The starting design was a 63-residue minibinder, two helices joined by a loop, and it had no well-defined position on its target, a putative tellurite resistance protein from Caudoviricetes. All structures and outcomes here reflect what a computational model made of the interface, and none was measured.

Target sequence: MFNLFKKKARNAAAEVKKFERKDLMEATVGIAVLIMWADGNAEDSERDKIAKVLANNPALAAFGPEVQSTFNRFDSLCKESGFMLAKVSIMREIQDVKGDPREMEDVLVTGLTVALADGELEEPEEKILRQVATAFGLRIDDYL

Starting binder: DSAEEKRAAAERAYEILREMIRLLRARRKNGGSPSRRPSRKPIREFLKAFAQLMIAFADDPDQ

Predicted starting complex, target first:
């Protein structure tokens, strides 16, 4: 995300860059929702806290209300379709950033941040982080 | 003022976190033997602190 400052100097590409970064925003929100639902439930207090963490994340600041609407869409998918089916769909969204090392790292860092927010990394959360890291060709143990 | 200062601090913290990760990964790739592992405790503790900062923004913007 912070290498984005160098690219921001290319004024003509600002709108195109925003379009290209939508995949990053969706992947980042997606991993956070998967972590939130990792044990099969998402309480309203946890939902509210994670949504606020995402809204205040500097890496997502350029997207404004799209962060919240994407969060609500993925959260509703988990509620309505069940976590296992929603996970398949959301994992596809996460994998859209595959091949961009900086974006893949931003997604993983966000997931780690959400998972460690309560201090302890629980087994269901670690499993999701490991699945995403494996999909990216990375080792989660390099971050734990 | 206070909200702006918090946002600037969050941006710096995120930059530092990414640089720490990049440096630790570069050391493992270039200078570490498989039997020597760099400590990941600073990354983990910094991630926890970063998460608490983001939560504090959400819990305390009214105060």
């Amino acid at each position: 995300m912070f290498n984005l400052f160098k690219k921001k100097a290319r004024n003509a590409a600002a709108e195109v860059k925003k379009f290209e970064r939508k995949d990053l925003m969706e992947a980042t929100v997606g991993i956070a929702v998967l972590i939130m639902w990792a044990d099969g439930n998402a309480e309203d207090s946890e939902r509210d806290k994670i949504a606020k963490v995402l809204a205040n994340n500097p890496a997502l600041a350029a997207f404004g209300p799209e962060v919240q609407s994407t969060f609500n869409r993925f959260d509703s998918l988990c509620k309505e379709s069940g976590f296992m089916l929603a996970k398949v769909s959301i994992m596809r969204e996460i994998q859209d950033v595959k091949g961009d090392p900086r974006e893949m790292e931003d997604v993983l860092v966000t997931g780690l941040t959400v998972a460690l927010a309560d201090g302890e990394l629980e087994e269901p959360e670690e499993k999701i982080l490991r699945q995403v890291a494996t999909a990216f060709g990375l080792r989660i143990d390099d971050y734990l | 003022d206070s909200a702006e200062e918090k946002r600037a601090a969050a941006e710096r913290a995120y930059e530092i976190l990414r640089e720490m990760i990049r440096l630790l990964r570069a050391r493992r790739k270039n200078g570490g033997s498989p039997s020597r592992r760099p400590s990941r405790k600073p990354i983990r503790e910094f991630l926890k602190a970063f998460a608490q900062l983001m939560i504090a923004f959400a819990d305390d913007p009214d105060q």

Each step mutated the parent sequence, the best binder found up to that point. Residues belong to the binder unless assigned to the target.

The first step was R36A/L47Y, in the loop and helix 2 respectively, where neither original residue had identifiable partners. The predicted effect was positive, and both mutations were kept. A36 made no consistent contact, but Y47 lay against target L112 and L116 and hydrogen-bonded to the backbone of target Y143. A ring that covers leucines and ends in a polar group may have supplied an anchor, although the loop mutation could also have contributed.

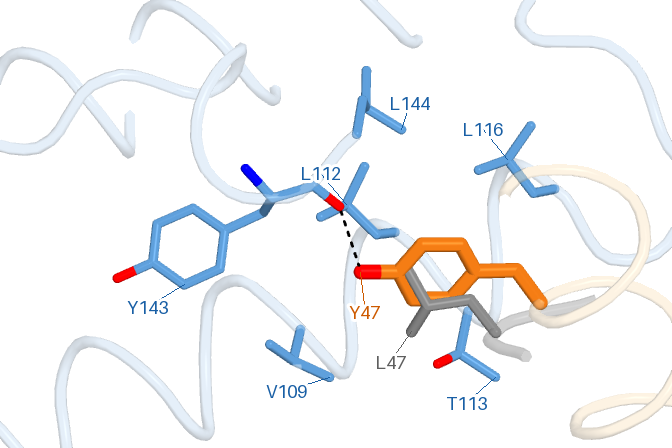
L47Y near target L112, L116 and Y143, with the old side chain gray, the new one orange and target residues blue. Only one of the repeated predictions is pictured each time, with dashes for its possible hydrogen bonds; a bond that most other predictions lack is treated as absent in the text.

F50Y/Q52L altered helix 2, where F50 rested on target T113 and Q52 grazed target A117. Predicted binding was greatly reduced, and the pair was discarded. The variant had no reliable placement. The added hydroxyl may have lacked room, or leucine may have removed a useful polar group.

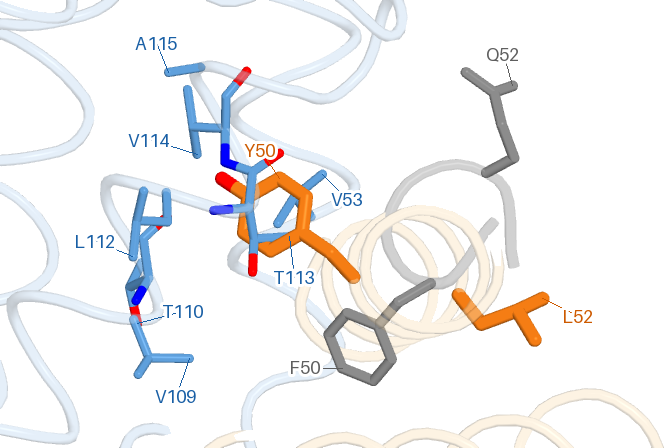
F50Y/Q52L, superimposed on the parent's pose, near target V53, V109 and T113.

Y14R/A51G involved both helices. Y14, in helix 1, lay against target N57 and P58, and A51 against target A117. The predicted effect was strongly negative, so the parent sequence stood. No clear binding mode remained. Arginine replaced an aromatic face with a flexible, charged chain, while glycine removed a methyl group and tends to loosen helices; either could have been responsible.

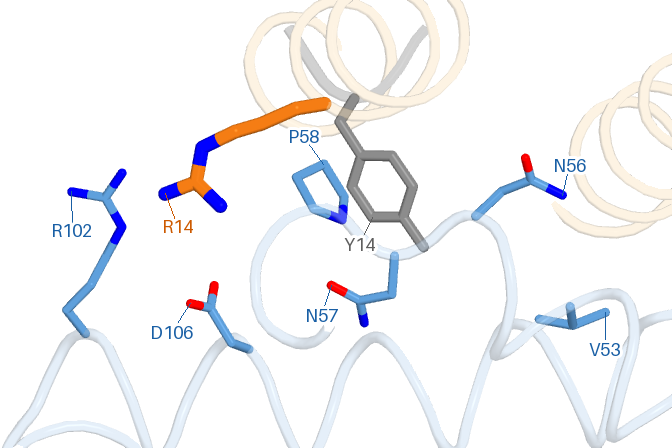
Y14R, superimposed on the parent's pose, near target N57, P58 and D106.

D59E lengthened an acidic side chain at the end of helix 2 that already formed a salt bridge with target K52. It was expected to help and was carried forward. E59 kept the bridge, despite approaching the like-charged target D48. Elsewhere, Y14 left target N57 to touch target V109 and hydrogen-bond to target D106, and R25 met target D142, while I21 and R27 lost contacts. The longer reach may have let the binder settle differently.

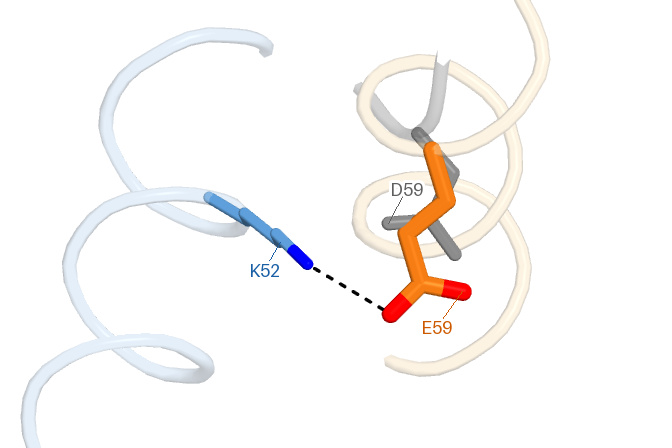
D59E beside target K52.

I55L moved the branch point of a helix 2 side chain nestled among target K49, K52 and V53. It was expected to hurt severely and was dropped. Leucine touched the same residues, and Q52 gained a hydrogen bond to the backbone of target A117, but E59 lost its salt bridge with target K52. Isoleucine's shape probably helped hold that lysine and the helix end together.

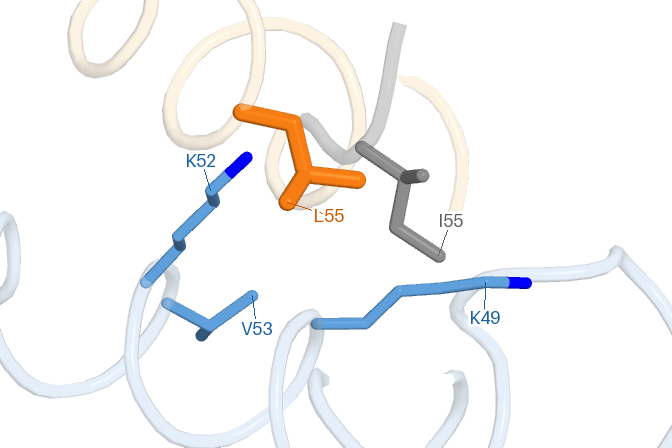
I55L among target K49, K52 and V53.

Next came Y14Q, at the tyrosine that now contacted target P58 and V109 and hydrogen-bonded to target D106. Predicted binding fell sharply, and tyrosine stayed. The variant could not be positioned with confidence. Glutamine can donate a hydrogen bond, but it lacks tyrosine's reach and flat surface, which suggested that polarity alone was insufficient here.

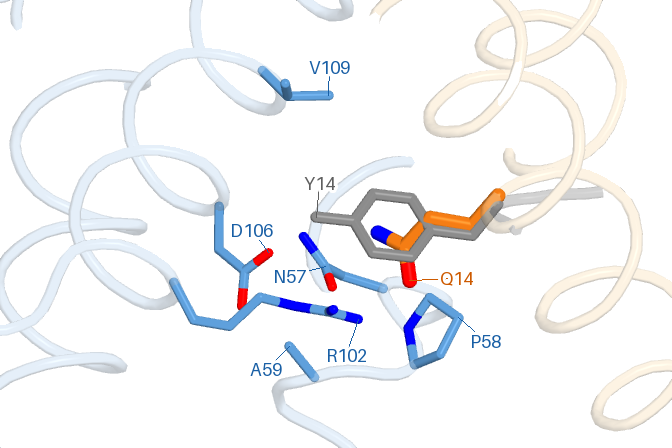
Y14Q near target P58, D106 and V109.

A10L enlarged a small helix 1 residue that touched target P58. Predicted binding improved, and the variant became the parent sequence. L10 lay against target N56 instead, and farther along the helix R28 picked up target R139. Leucine probably covered surface that alanine could not reach; even a polar residue such as asparagine offers carbon atoms to rest against.

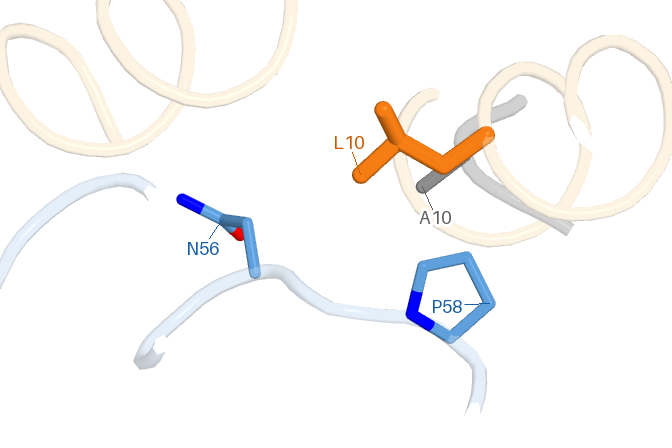
A10L beside target N56 and P58.

Y14V/L24F changed two helix 1 positions: the tyrosine bridging target P58, D106 and V109, and a leucine that only brushed target D142, Y143 and L144. The predicted effect was heavily negative, and neither was kept. The model found no settled arrangement. Valine offers neither ring nor hydroxyl, consistent with the other losses at position 14, though the bulky F24 may have shared the blame.

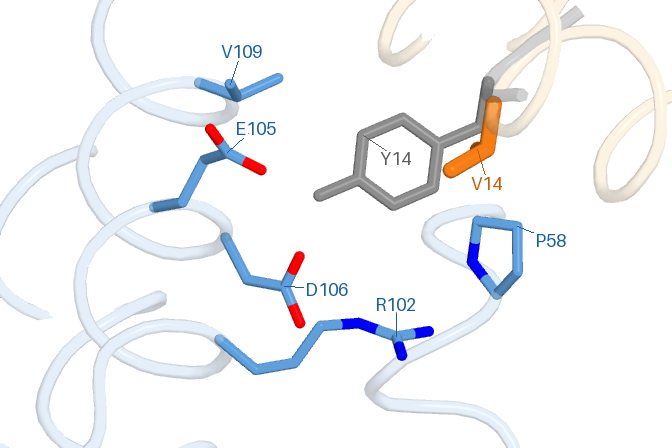
Y14V near target P58, D106 and V109.

In R7D/M54K, the helix 1 arginine had no lasting partner, whereas M54, in helix 2, touched target V53 and N56 and hydrogen-bonded to the latter through its own backbone. The pair was expected to hurt badly and was rejected. Its placement was uncertain. Lysine may have brought a poorly compensated charge close to target K49 and K52, but the charge reversal at position 7 was not tested separately.

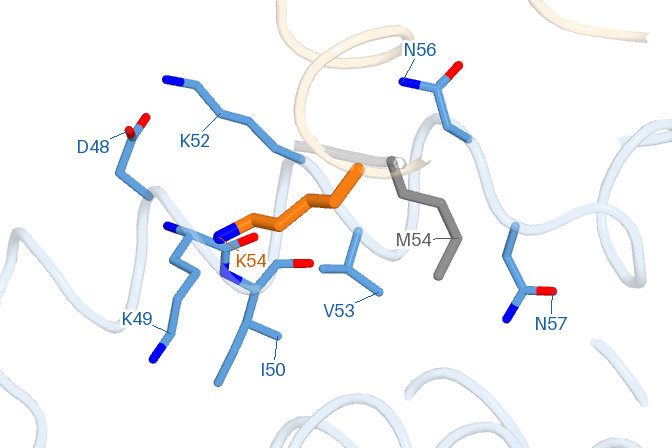
M54K, superimposed on the parent's pose, near target K49, K52, V53 and N56.

L17T replaced a helix 1 leucine in light contact with target V109 and T113. Predicted binding was much reduced, and leucine was retained. The variant had no defined binding position. So light a contact hardly explained the loss; L17 may also have supported the binder's fold, which a smaller, polar residue less suited to helices would do poorly.

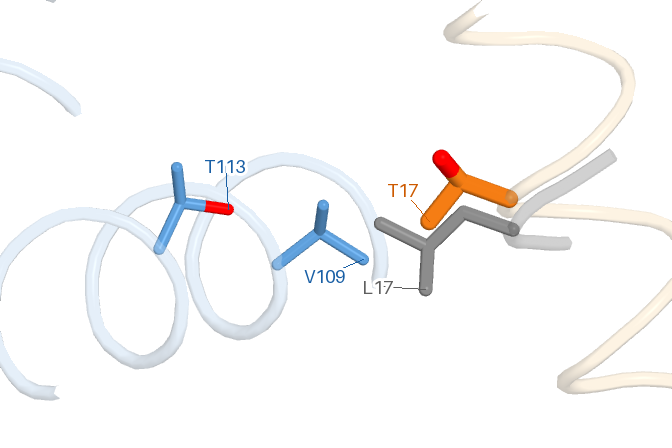
L17T beside target V109 and T113.

I21L/Y47F made two conservative substitutions around target Y143. I21, in helix 1, rested on that residue, and Y47 hydrogen-bonded to its backbone while covering target L112, T113 and L116. The predicted effect was negative and large, leaving the parent sequence in place. No dependable pose emerged. Phenylalanine cannot make the hydroxyl's bond, a plausible cause, but the altered branching at position 21 could also have mattered.

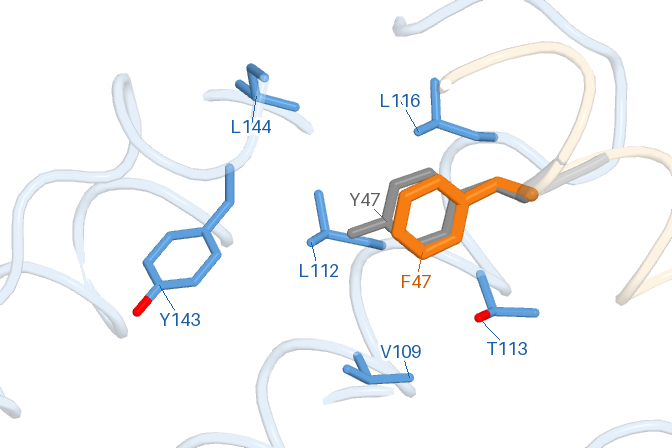
Y47F near target L112, T113, L116 and Y143.

R18L removed a helix 1 charge that paired with target E105 but also lay against the positive target R102. Predicted binding was essentially unchanged, and the mutation was not adopted. L18 touched target E105 without a salt bridge, and Y14 lost target V109. Giving up an attraction together with a repulsion may have roughly balanced out.

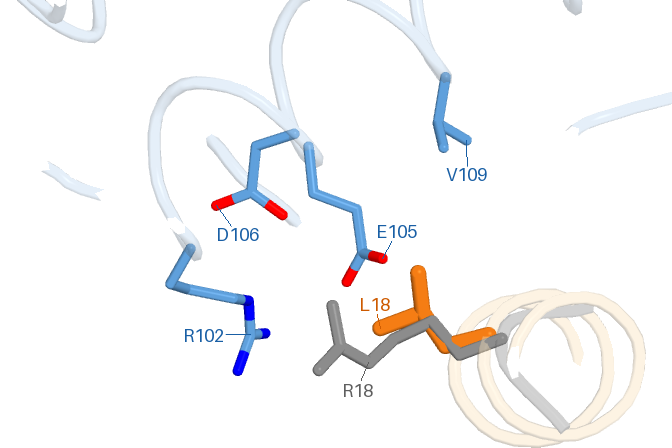
R18L near target R102 and E105.

F57L shrank a helix 2 residue that just skimmed target N56. It was expected to hurt and was set aside. Leucine made similarly faint contact, but F50 no longer reached target P58. The larger ring may have worked indirectly, by keeping neighboring binder side chains in place.

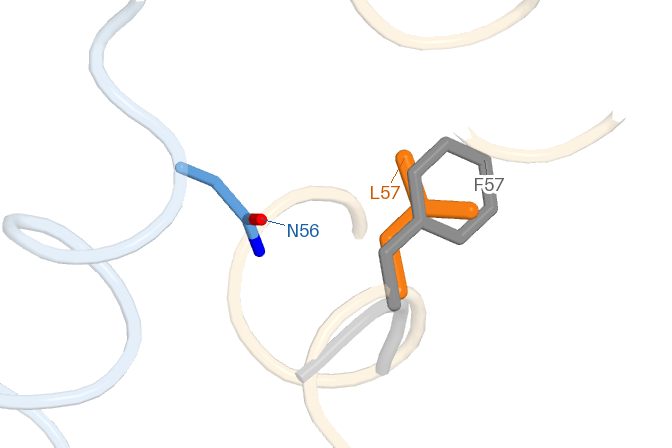
F57L beside target N56.

A51S/F57H made helix 2 more polar, at an alanine fitted against target T113 and A117 and at the phenylalanine near target N56. Predicted binding dropped steeply, and the pair was abandoned. S51 kept alanine's partners and H57 leaned on target N56, but R28 lost target R139 and I55 lost target K52. A hydroxyl in a tight spot or weaker support from position 57 might have shifted the binder.

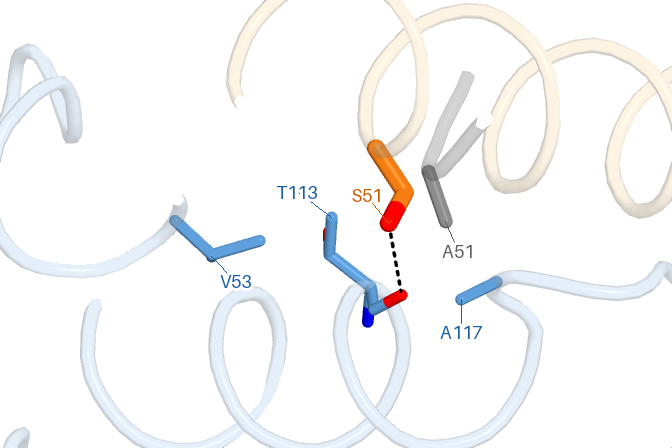
A51S near target V53, T113 and A117.

E15D shortened a helix 1 side chain with no regular target contact. The predicted effect was neutral, and the parent sequence was kept. D15 likewise found no partner, as would be expected if this position faced mostly solvent.

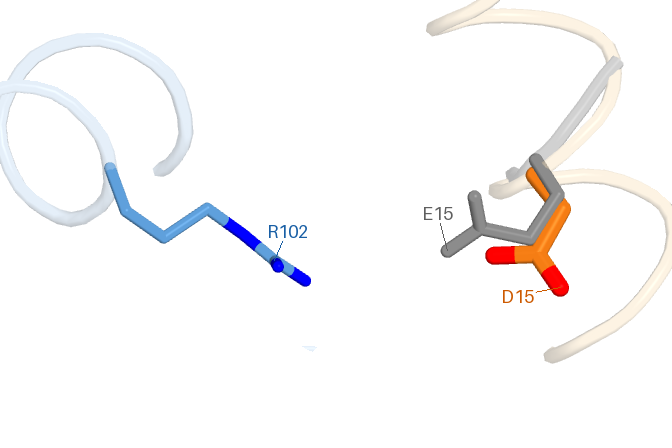
E15D with target R102.

I21S put a small polar residue where isoleucine had rested on target Y143. The predicted effect was markedly negative, and isoleucine remained. The model could no longer place the binder reliably. This single mutation suggested that target Y143 needed a substantial hydrophobic neighbor, and the earlier variant containing I21L left open whether its exact shape also mattered.

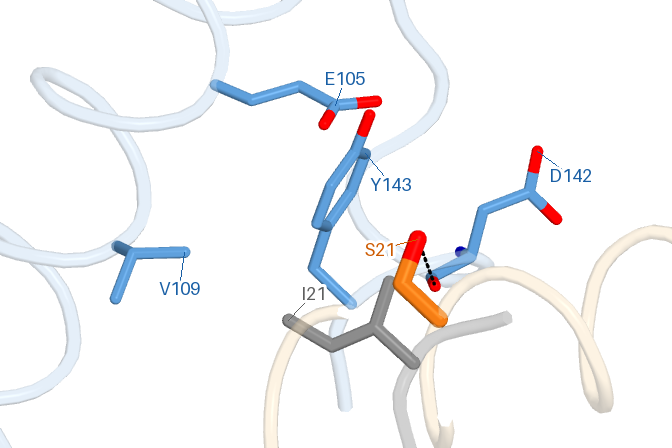
I21S near target V109, D142 and Y143.

L10I/I43V altered the leucine on target N56 and a helix 2 isoleucine on target L144. Predicted binding was reduced, so neither went forward. I10 touched both target N56 and P58, and V43 still met target L144. These contacts did not explain the decline; isoleucine's lower helix preference or valine's smaller volume might have.

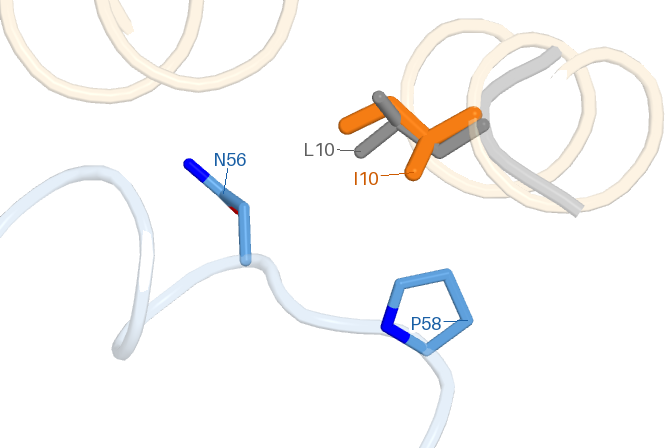
L10I beside target N56 and P58.

L24N/M54Q introduced amides in place of the leucine bordering target D142, Y143 and L144 and the methionine on target V53 and N56. The pair was expected to help, and both mutations entered the parent sequence. N24 touched target D142 and hydrogen-bonded to the backbone of target D142 and L144. Q54 preserved methionine's contacts and added hydrogen bonds to the backbone of target V53 and N56, although A51 lost target T113. Neutral amides probably suited these exposed backbone groups, but neither could be credited alone.

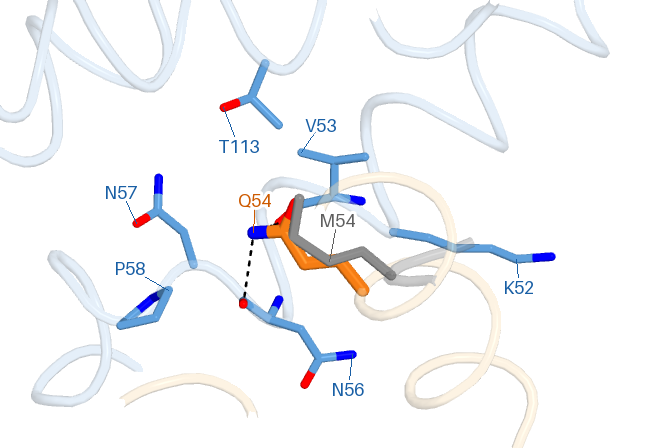
M54Q near target V53 and N56.

N24Y exchanged the asparagine bonded to the backbone of target D142 and L144 for an aromatic residue. The predicted effect was negative, and asparagine was kept. Y24 leaned on target L144 without those hydrogen bonds, R25 lost its salt bridge to target E105, and F50 lost target T113. A compact amide apparently fitted better than a ring, in keeping with the earlier variant containing L24F.

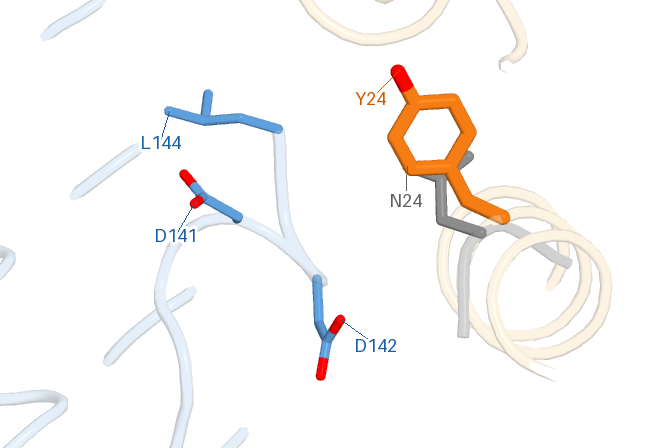
N24Y near target D141, D142 and L144.

The best design overall carried A10L/L24N/R36A/L47Y/M54Q/D59E. It had a confidently modelled interface, and its predicted binding was greatly improved over the start.

Final binder: DSAEEKRAALERAYEILREMIRLNRARRKNGGSPSARPSRKPIREFYKAFAQLQIAFAEDPDQ

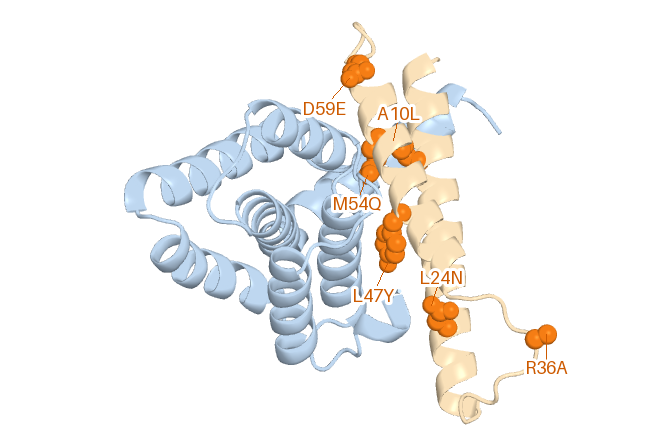
The final complex, with the target pale blue, the binder pale orange and the side chains that differ from the start as orange spheres.

The predictions favored a binder that laid both helices across the target's largely nonpolar V109, L112, T113 and L116. Single mutations supported tyrosine at 14, joining target P58 and V109 to D106; leucine at 17 beside target V109; isoleucine at 21 on target Y143; and isoleucine at 55 among target K49, K52 and V53. They also favored leucine over alanine at 10 and phenylalanine over leucine at 57. Paired mutations pointed less firmly to tyrosine at 47, with its hydroxyl on the backbone of target Y143, and to phenylalanine at 50 and alanine at 51.

Around that center, the predictions favored polar groups of the proper length: asparagine at 24 and, less certainly, glutamine at 54 for the target's backbone, and glutamate at 59 for target K52. R25, R28 and R40 also engaged the target's C-terminal residues, though they were never varied, while positions 15 and 18 tolerated the substitutions tried. The changes to avoid were removing the ring at 14, making 17 or 21 small and polar, placing an aromatic residue at 24 and, possibly, putting a positive charge at 54. Even exchanging isoleucine for leucine was costly at 55, where the predictions depended on shape as well as hydrophobicity.